The target was a bacterial tetrapyrrole methylase domain-containing protein: MASGFNGQSFAFNGYLPVKNDERAKKLRQLESRAWNEDQTQLFIEAPYRNAKMLETIIRVCKKNTMLCIACGITCQDEFIQTQTVEAWKNFDAERIQKIPAIFLLFKQQ

The starting binder was a nanobody of 115 residues: QLQLVESGGGLVQAGGSMRLSCAASRNINTYQMGWHRQAPGKQRELVAKILLQFTEYADSVKGRFTISRDNTKNTVYLQMNSLKVEDTAVYYCAAFNFLRLKSYWGQGTQVTVSS

Modelled complex:
């Protein structure tokens, strides 16, 4: 993959910090970029860590920030859903816990 | 392993249009798909990329080129309008899997824009 992309539309952040305080701080930084720079922030998470990541996002991000979670590798098992952080509070994270996932954080459109 | 096959290239006059296709051997819904190009004597450069609903374009092609995909056919397209001689290049389809941190490339298709 060519690394010459400017990241103004979306940026890939890999895995976020494992430690709770560092992860929360990083999420707030990514959210700030998403709003101030109008740039979608992508990050990934491993199986069995998705529920904790979603919990952290719900706790530290603004209600109206948009979050897309995408996971699965076949059309029969694919999960892709976009909604506000607030709406994710009603989501059963067990539905995505056993598979790796892409998280996309961006400003309300 | 994901395989990518480009098609649709050829000769076109400046000002004309052409559509490139990239057929993937399996589901690409969660991949970042992109088109790159390499002109003779130059480095390969990004043209356009798409991930889910998000697209991004090189400044040199904004307003003229459109990337799109058809998830039911596992195919990504590049619609090229208002072609210029400087668009002449071999165009490569690329895919990136964020979950495995792995890239896949097609073999390329030649686009030649004549004045």
């Amino acid at each position: 993959m060519a690394s010459g992309f400017n990241g103004q539309s979306f940026a890939f952040n890999g895995y976020l910090p494992v430690k709770n305080d560092e992860r929360a701080k990083k999420l707030r930084q990514l959210e700030s970029r998403a709003w101030n720079e109008d740039q979608t922030q992508l990050f990934i998470e491993a199986p069995y860590r998705n529920a904790k990541m979603l919990e952290t996002i719900i706790r530290v991000c603004k209600k109206n920030t948009m979050l897309c979670i995408a996971c699965g590798i076949t059309c029969q098992d694919e999960f892709i859903q976009t909604q506000t952080v607030e709406a994710w509070k009603n989501f059963d994270a067990e539905r995505i816990q056993k598979i790796p996932a892409i998280f996309l954080l961006f400003k309300q459109q | 392993q994901l395989q990518l096959v480009e098609s649709g290239g050829g000769l076109v006059q400046a000002g004309g249009s052409m559509r490139l296709s990239c057929a993937a051997s399996r589901n690409i819904n969660t991949y970042q798909m992109g088109w790159h190009r390499q002109a003779p004597g130059k480095q390969r450069e990004l043209v356009a990329k798409i991930l889910l609903q998000f697209t991004e374009y090189a400044d040199s092609v904004k307003g003229r080129f459109t990337i799109s995909r058809d998830n039911t056919k596992n195919t990504v397209y590049l619609q090229m309008n208002s072609l210029k001689v400087e668009d002449t290049a071999v165009y490569y389809c690329a895919a990136f899997n964020f979950l495995r941190l792995k890239s896949y490339w097609g073999q390329g298709t030649q686009v030649t824009v004549s004045s």

The site comprised strands bearing target residues such as F10, F12, L42, I44, I80, I102 and L104, together with neighbouring loops. Numbering runs sequentially along each chain, with no antibody scheme, and CDR1 to CDR3 are the nanobody's variable loops. All structures were generated computationally, and all effects on binding were predicted from them rather than measured. Each step altered the baseline, the best design so far. Initially this was the starting nanobody, which could not be placed reliably on the target.

Step 1 made the substitution Q53→K in CDR2, where the glutamine had no assignable contacts. The variant was expected to bind less tightly than the baseline. It too lacked a dependable pose, so no contact explained the result.

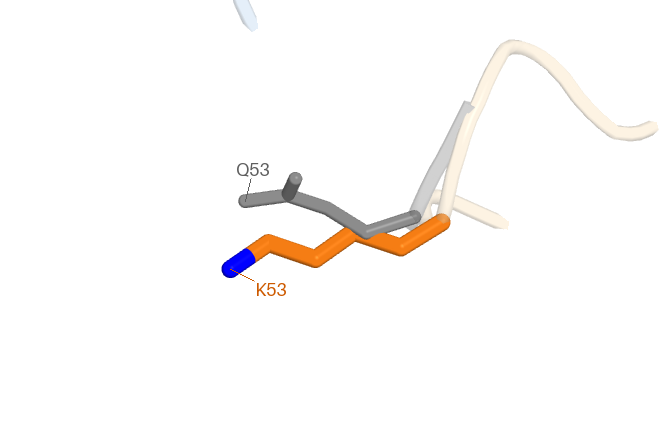
Q53→K with the old binder laid onto the new pose, old side chain gray and new orange; target residues, otherwise blue, are too distant to appear. Here and below, any dashes link polar atoms that lie close in one sampled model; the text goes by what most predictions agree on, which may be fewer bonds.

Step 2 combined F54→T in CDR2 with F96→S and L99→I in CDR3, again with no known partners for the old residues. The binder was predicted to underperform the baseline. Its placement remained uncertain, and no single substitution could be blamed.

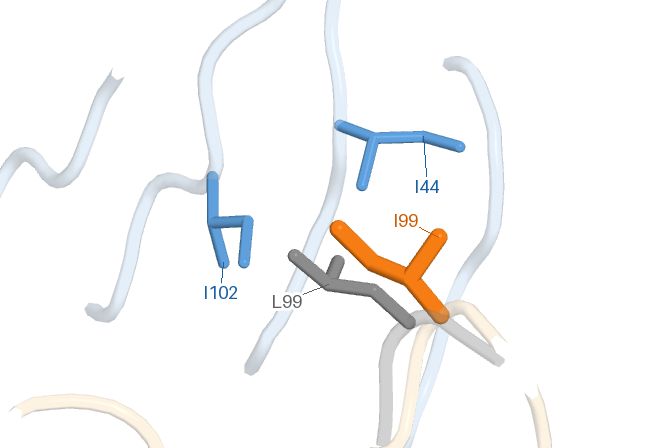
L99→I near target I44 and I102, with the old binder laid onto the new pose.

Step 3 introduced T30→L in CDR1, replacing a small polar residue whose contacts were undefined. The modelled interface was plausibly far more stable, and this became the baseline. The nanobody now had a well-defined pose, with L30 against target C71 and I80. The larger nonpolar side chain probably helped anchor it there.

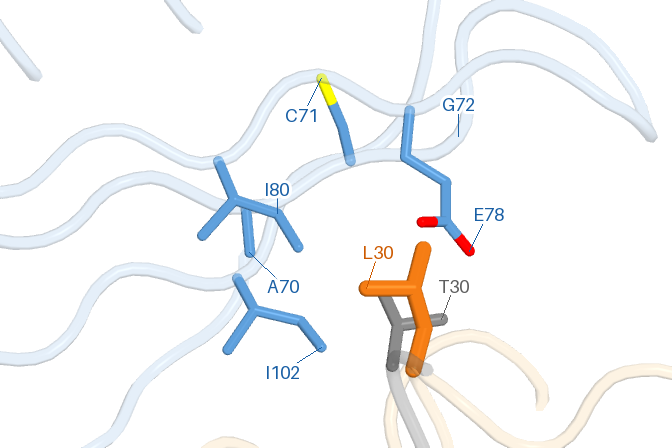
T30→L among target A70, C71, E78 and I80.

Step 4, F54→L, removed a ring that lay against target F10, T40, L104 and F106. The variant was expected to bind about as well as the baseline, which was kept. Leucine retained target F10 and T40 and reached F5, while binder N29 left target E78. The new hydrophobic contact may have offset the losses.

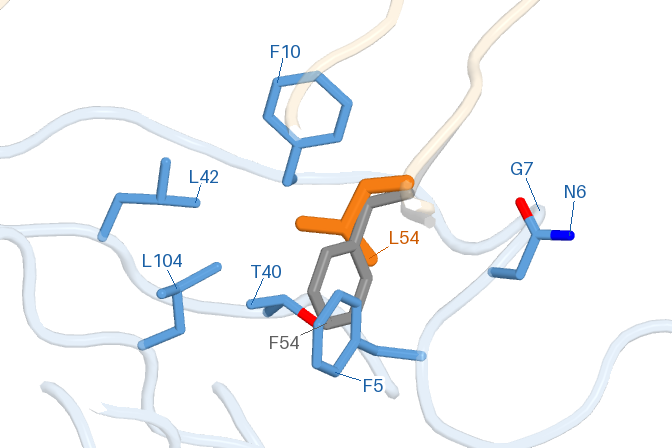
F54→L near target F5, F10, T40 and L104.

Step 5 made F96→W, L99→D and L101→N in CDR3. F96 had no consistent partner, L99 touched target I44, P100 and I102, and L101 touched target F12. The binder was predicted to fall far below the baseline, and no reliable pose survived. Burying a charge at 99 would be costly, though that substitution was not tested alone.

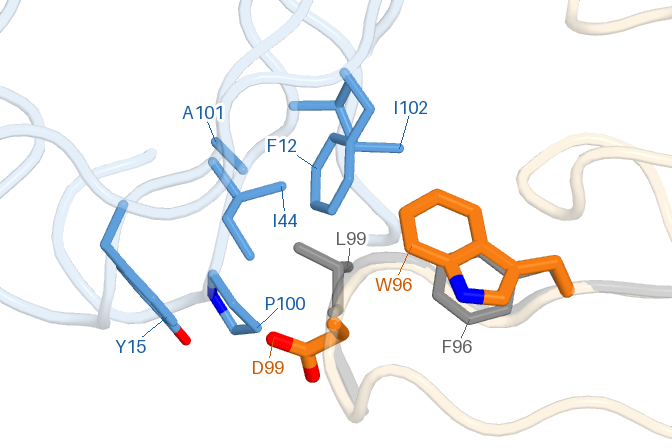
L99→D and F96→W near target F12, I44, P100 and I102, with the variant laid onto the earlier pose.

Step 6 tried F54→M, replacing the ring beside target F10, T40, L104 and F106. The computed interface was plausibly less stable than the baseline's. Methionine reached target F5, F10, T40 and L104, so contacts alone did not explain why it fared worse than leucine. Its more flexible chain may have cost more to immobilise.

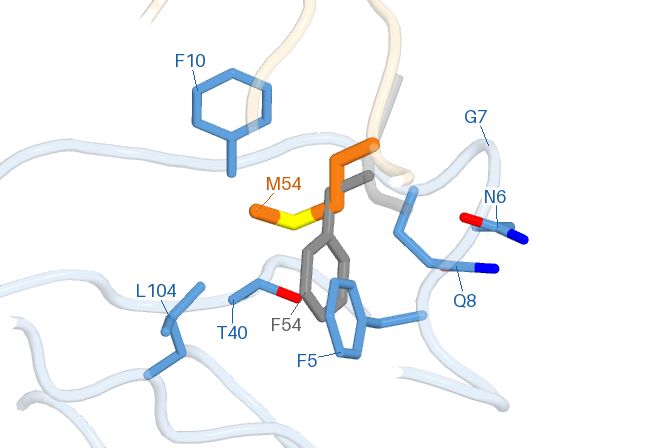
F54→M near target F5, F10, T40 and L104.

Step 7, L99→Q, changed the leucine resting on target I44, P100 and I102. Predicted binding was less tight than the baseline's. Glutamine kept only P100, the pose shifted, and binder Q32 and L101 lost target F10 and F12, respectively. A polar amide apparently suited the target's isoleucines poorly.

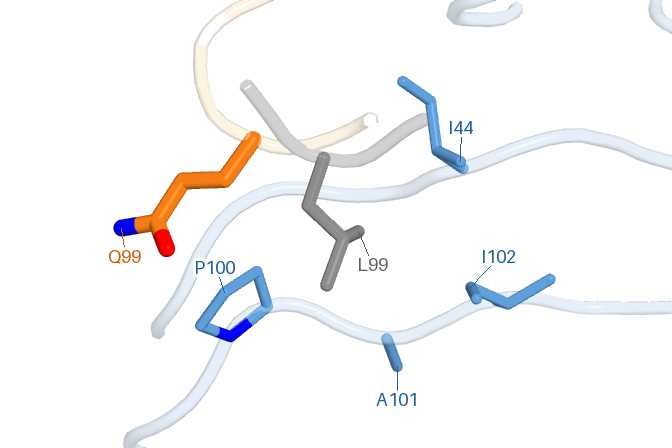
L99→Q beside target I44, P100, A101 and I102.

Step 8 revisited Q53→K, now with the glutamine grazing target T82. The binder was computed to underperform the baseline. Lysine found no lasting partner, and binder E56 lost its hydrogen bond to the backbone of target F10, which may account for the decline.

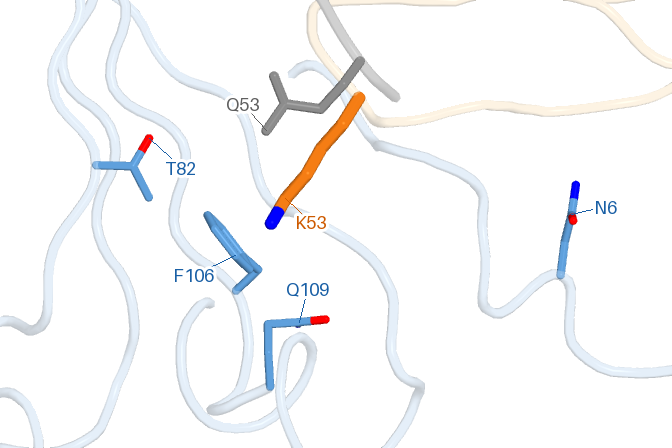
Q53→K near target N6, T82, F106 and Q109.

Step 9 combined N29→K in CDR1, F54→Y, and F98→L in CDR3. N29 had hydrogen-bonded to target E78, F54 had occupied the patch around target F10, and F98 had touched target F12 and L42. The modelled interface was plausibly less stable than the baseline's. In a shifted pose, K29 had no steady partner, Y54 moved to target F12, G14 and I44, and L98 kept only L42. Binder L30, Q32 and L51 also lost contacts, suggesting a general disturbance attributable to no single substitution.

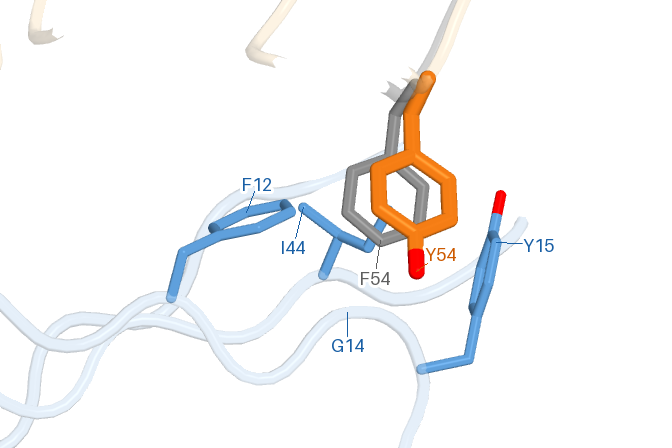
F54→Y near target F12, G14, Y15 and I44, with the old binder laid onto the new pose.

Step 10 made Q32→E in CDR1, L51→F in CDR2, and L99→F. Q32 had touched target F10, L51 target F10 and L42, and L99 target I44, P100 and I102. The variant was expected to bind far more tightly and became the baseline. All those contacts persisted, while F51 added target I102 and L104, and F99 added target A101. Binder K49 gained a hydrogen bond to the target F10 backbone, and binder E56 and F96 settled against F10 and F12, respectively. The larger rings probably covered the hydrophobic strands better, although the credit could not be divided.

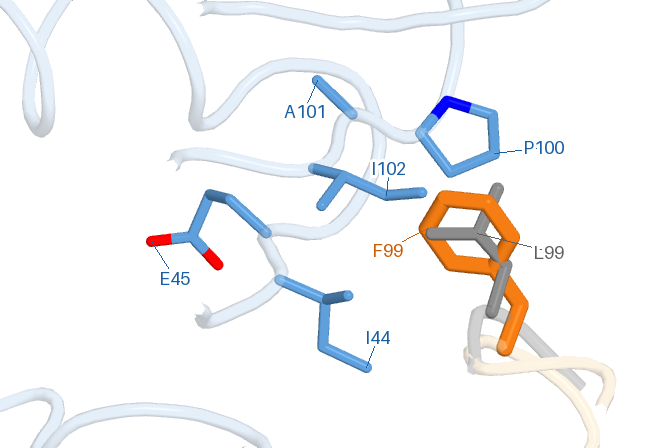
L99→F beside target I44, P100, A101 and I102.

Step 11, L101→Q, replaced a leucine touching target F12. The binder was predicted to outperform the baseline and was carried forward. Glutamine still touched F12, and binder N27 in CDR1 gained a hydrogen bond to target E78. Position 101 may be exposed enough to favour a polar group, but its own contacts did not explain the gain.

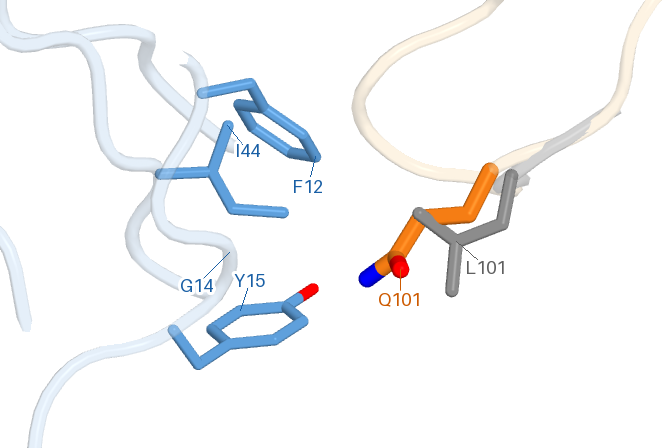
L101→Q near target F12, G14, Y15 and I44.

Step 12 made L52→I in CDR2, where leucine met target I80. The computed interface was plausibly as stable as before, and the baseline stood. Isoleucine kept I80, and binder L30 picked up target A70. Either isomer seemed to supply a suitable nonpolar surface.

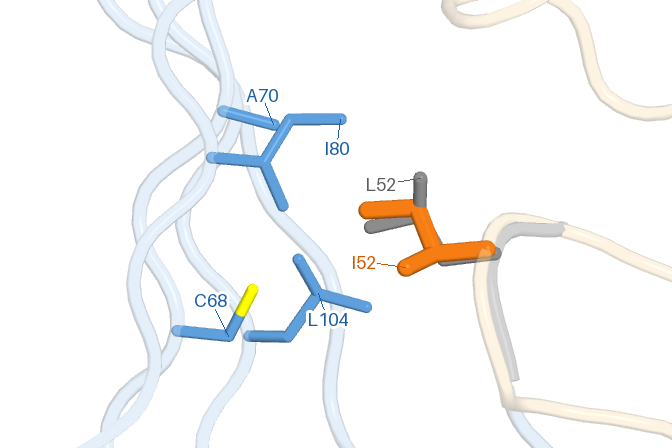
L52→I near target C68, A70, I80 and L104.

Step 13, F98→N, replaced a ring lying on target F12, L42 and I102. The variant was expected to bind much less tightly than the baseline. Asparagine kept F12 and I102 but lost L42, while binder N27 and L30 both parted from target E78. A small amide probably covered this oily patch poorly.

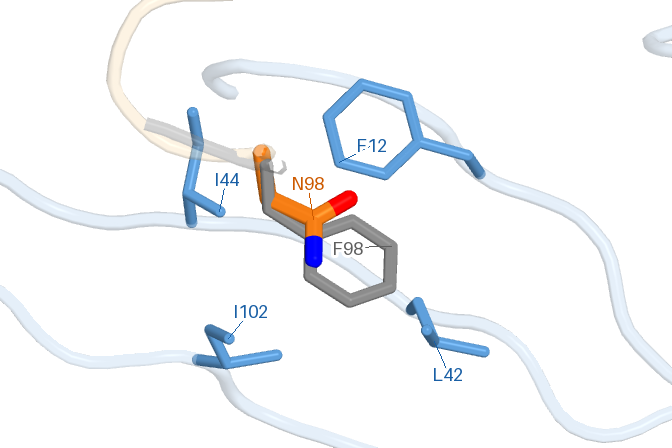
F98→N among target F12, L42, I44 and I102.

Step 14 combined L30→F with K49→V and F54→Q in CDR2. L30 had touched target C71 and E78, K49 target F10, and F54 target F10, T40, L104 and F106. The binder was predicted to underperform the baseline by a wide margin. The pose moved: F30 added target A70, G72 and I80, V49 turned to target G4 and F5, and Q54 kept only F10. Binder E32 swung toward the target's N-terminus, and F96 and F98 lost target F12 and I102, respectively. Lost packing on the strands probably outweighed the new contacts.

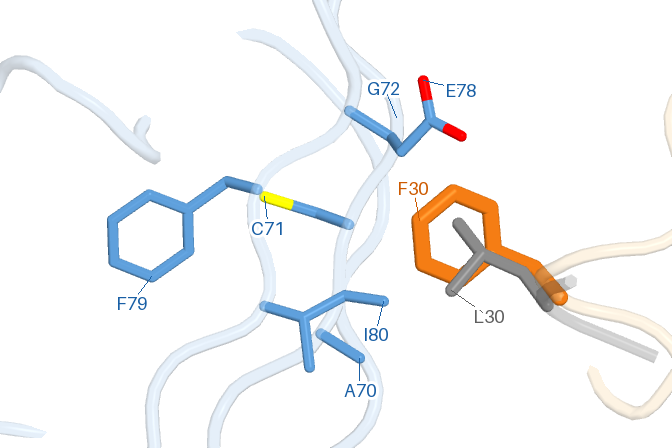
L30→F among target A70, C71, G72, E78 and I80.

Step 15 tried L52→P at the leucine touching target I80. The modelled interface was plausibly far less stable than the baseline's, and the nanobody could no longer be placed with confidence. Since isoleucine had been tolerated, proline's constrained backbone and missing amide hydrogen may have distorted CDR2.

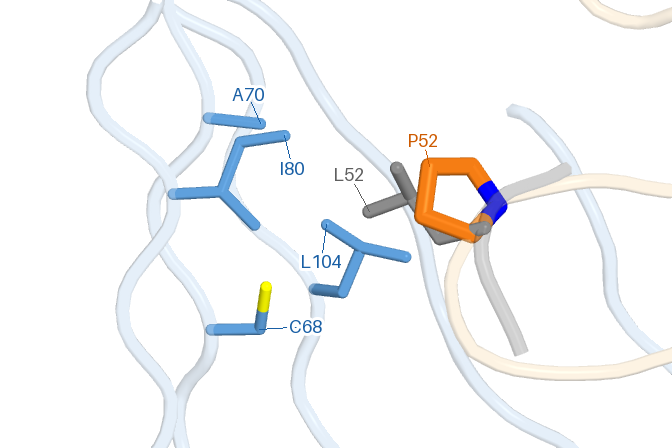
L52→P near target C68, A70, I80 and L104, with the variant laid onto the earlier pose.

Step 16, N29→H, altered a residue resting against target E78. Predicted binding was about as tight as before, so the baseline stayed. Histidine hydrogen-bonded to E78, but binder N27 and L30 lost their contacts with it, apparently an even trade.

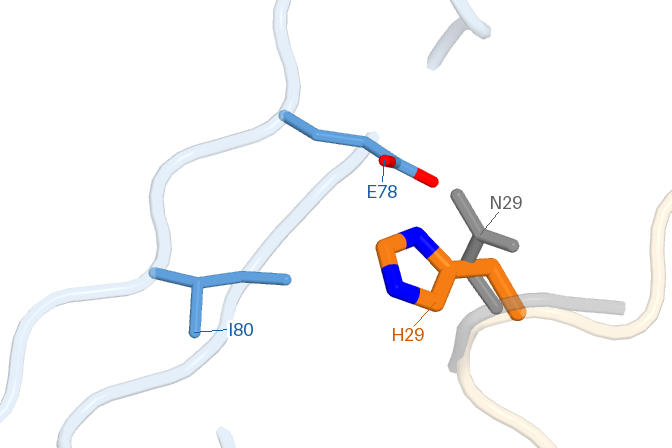
N29→H near target E78 and I80.

Step 17 made F98→H at the contact with target F12, L42 and I102. The binder was computed to perform like the baseline and was not adopted. Histidine kept those partners, although binder N27 lost its bond to target E78. Given the asparagine result, a flat ring seemed to matter more here than hydrophobicity alone.

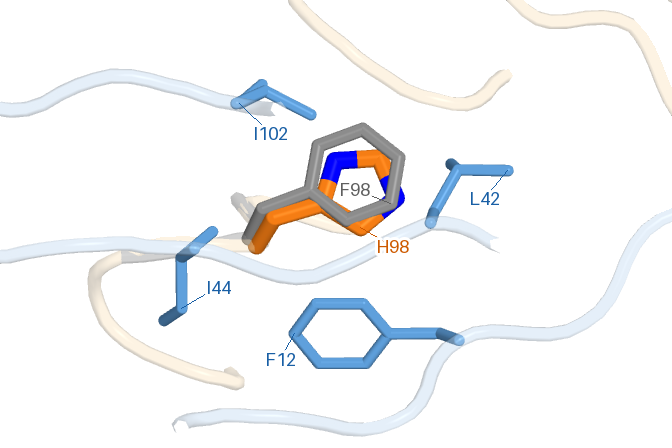
F98→H among target F12, L42, I44 and I102.

Step 18 combined I50→V and T55→Y in CDR2 with F98→V. I50 had brushed target F10, T55 had hydrogen-bonded to the target G7 backbone, and F98 had covered target F12, L42 and I102. The predicted interface was plausibly less stable than the baseline's. V50 still brushed F10, Y55 only skimmed target Q8, S9 and F10, and V98 exchanged L42 for I44. Binder N27 again lost target E78. The missing G7 bond, the missing ring at 98, or both could have been responsible.

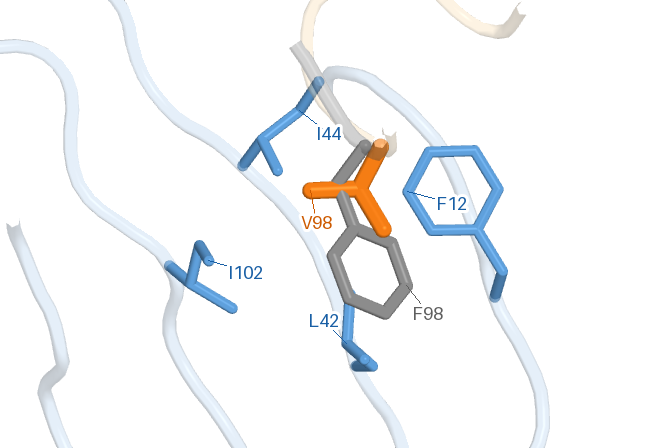
F98→V among target F12, L42, I44 and I102.

The best design overall came from step 11. It carried T30→L, Q32→E, L51→F, L99→F and L101→Q, had a confidently modelled interface, and was predicted to bind far better than the start.

Its sequence was: QLQLVESGGGLVQAGGSMRLSCAASRNINLYEMGWHRQAPGKQRELVAKIFLQFTEYADSVKGRFTISRDNTKNTVYLQMNSLKVEDTAVYYCAAFNFFRQKSYWGQGTQVTVSS

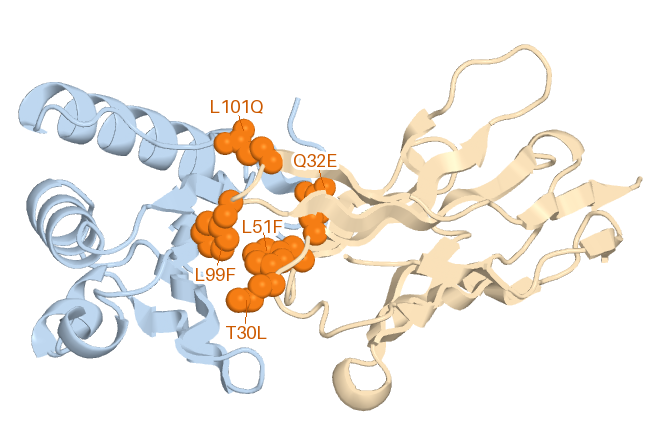
The final complex, with the target pale blue, the binder pale orange and side chains differing from the start as orange spheres.

For this target, the predictions favoured broad nonpolar cover of the strands. Binder L30, beside target C71, gave the only large gain traced to a single substitution. F51 and F54 covered the region around target F10 and L104, while F98 and F99 covered target F12, L42, I44 and I102, although F51 and F99 were only introduced together with E32. Position 54 accepted phenylalanine or leucine, 52 leucine or isoleucine, and 98 a phenylalanine or histidine ring. Polar residues completed the interface: glutamine was preferred to leucine at 101, and binder N27, T55 and E56 hydrogen-bonded to target E78 and the backbones of G7 and F10, respectively. The predictions disfavoured amides at 98 or 99, proline at 52, lysine at 53, methionine at 54, and combinations that displaced the binder's packing on target F10.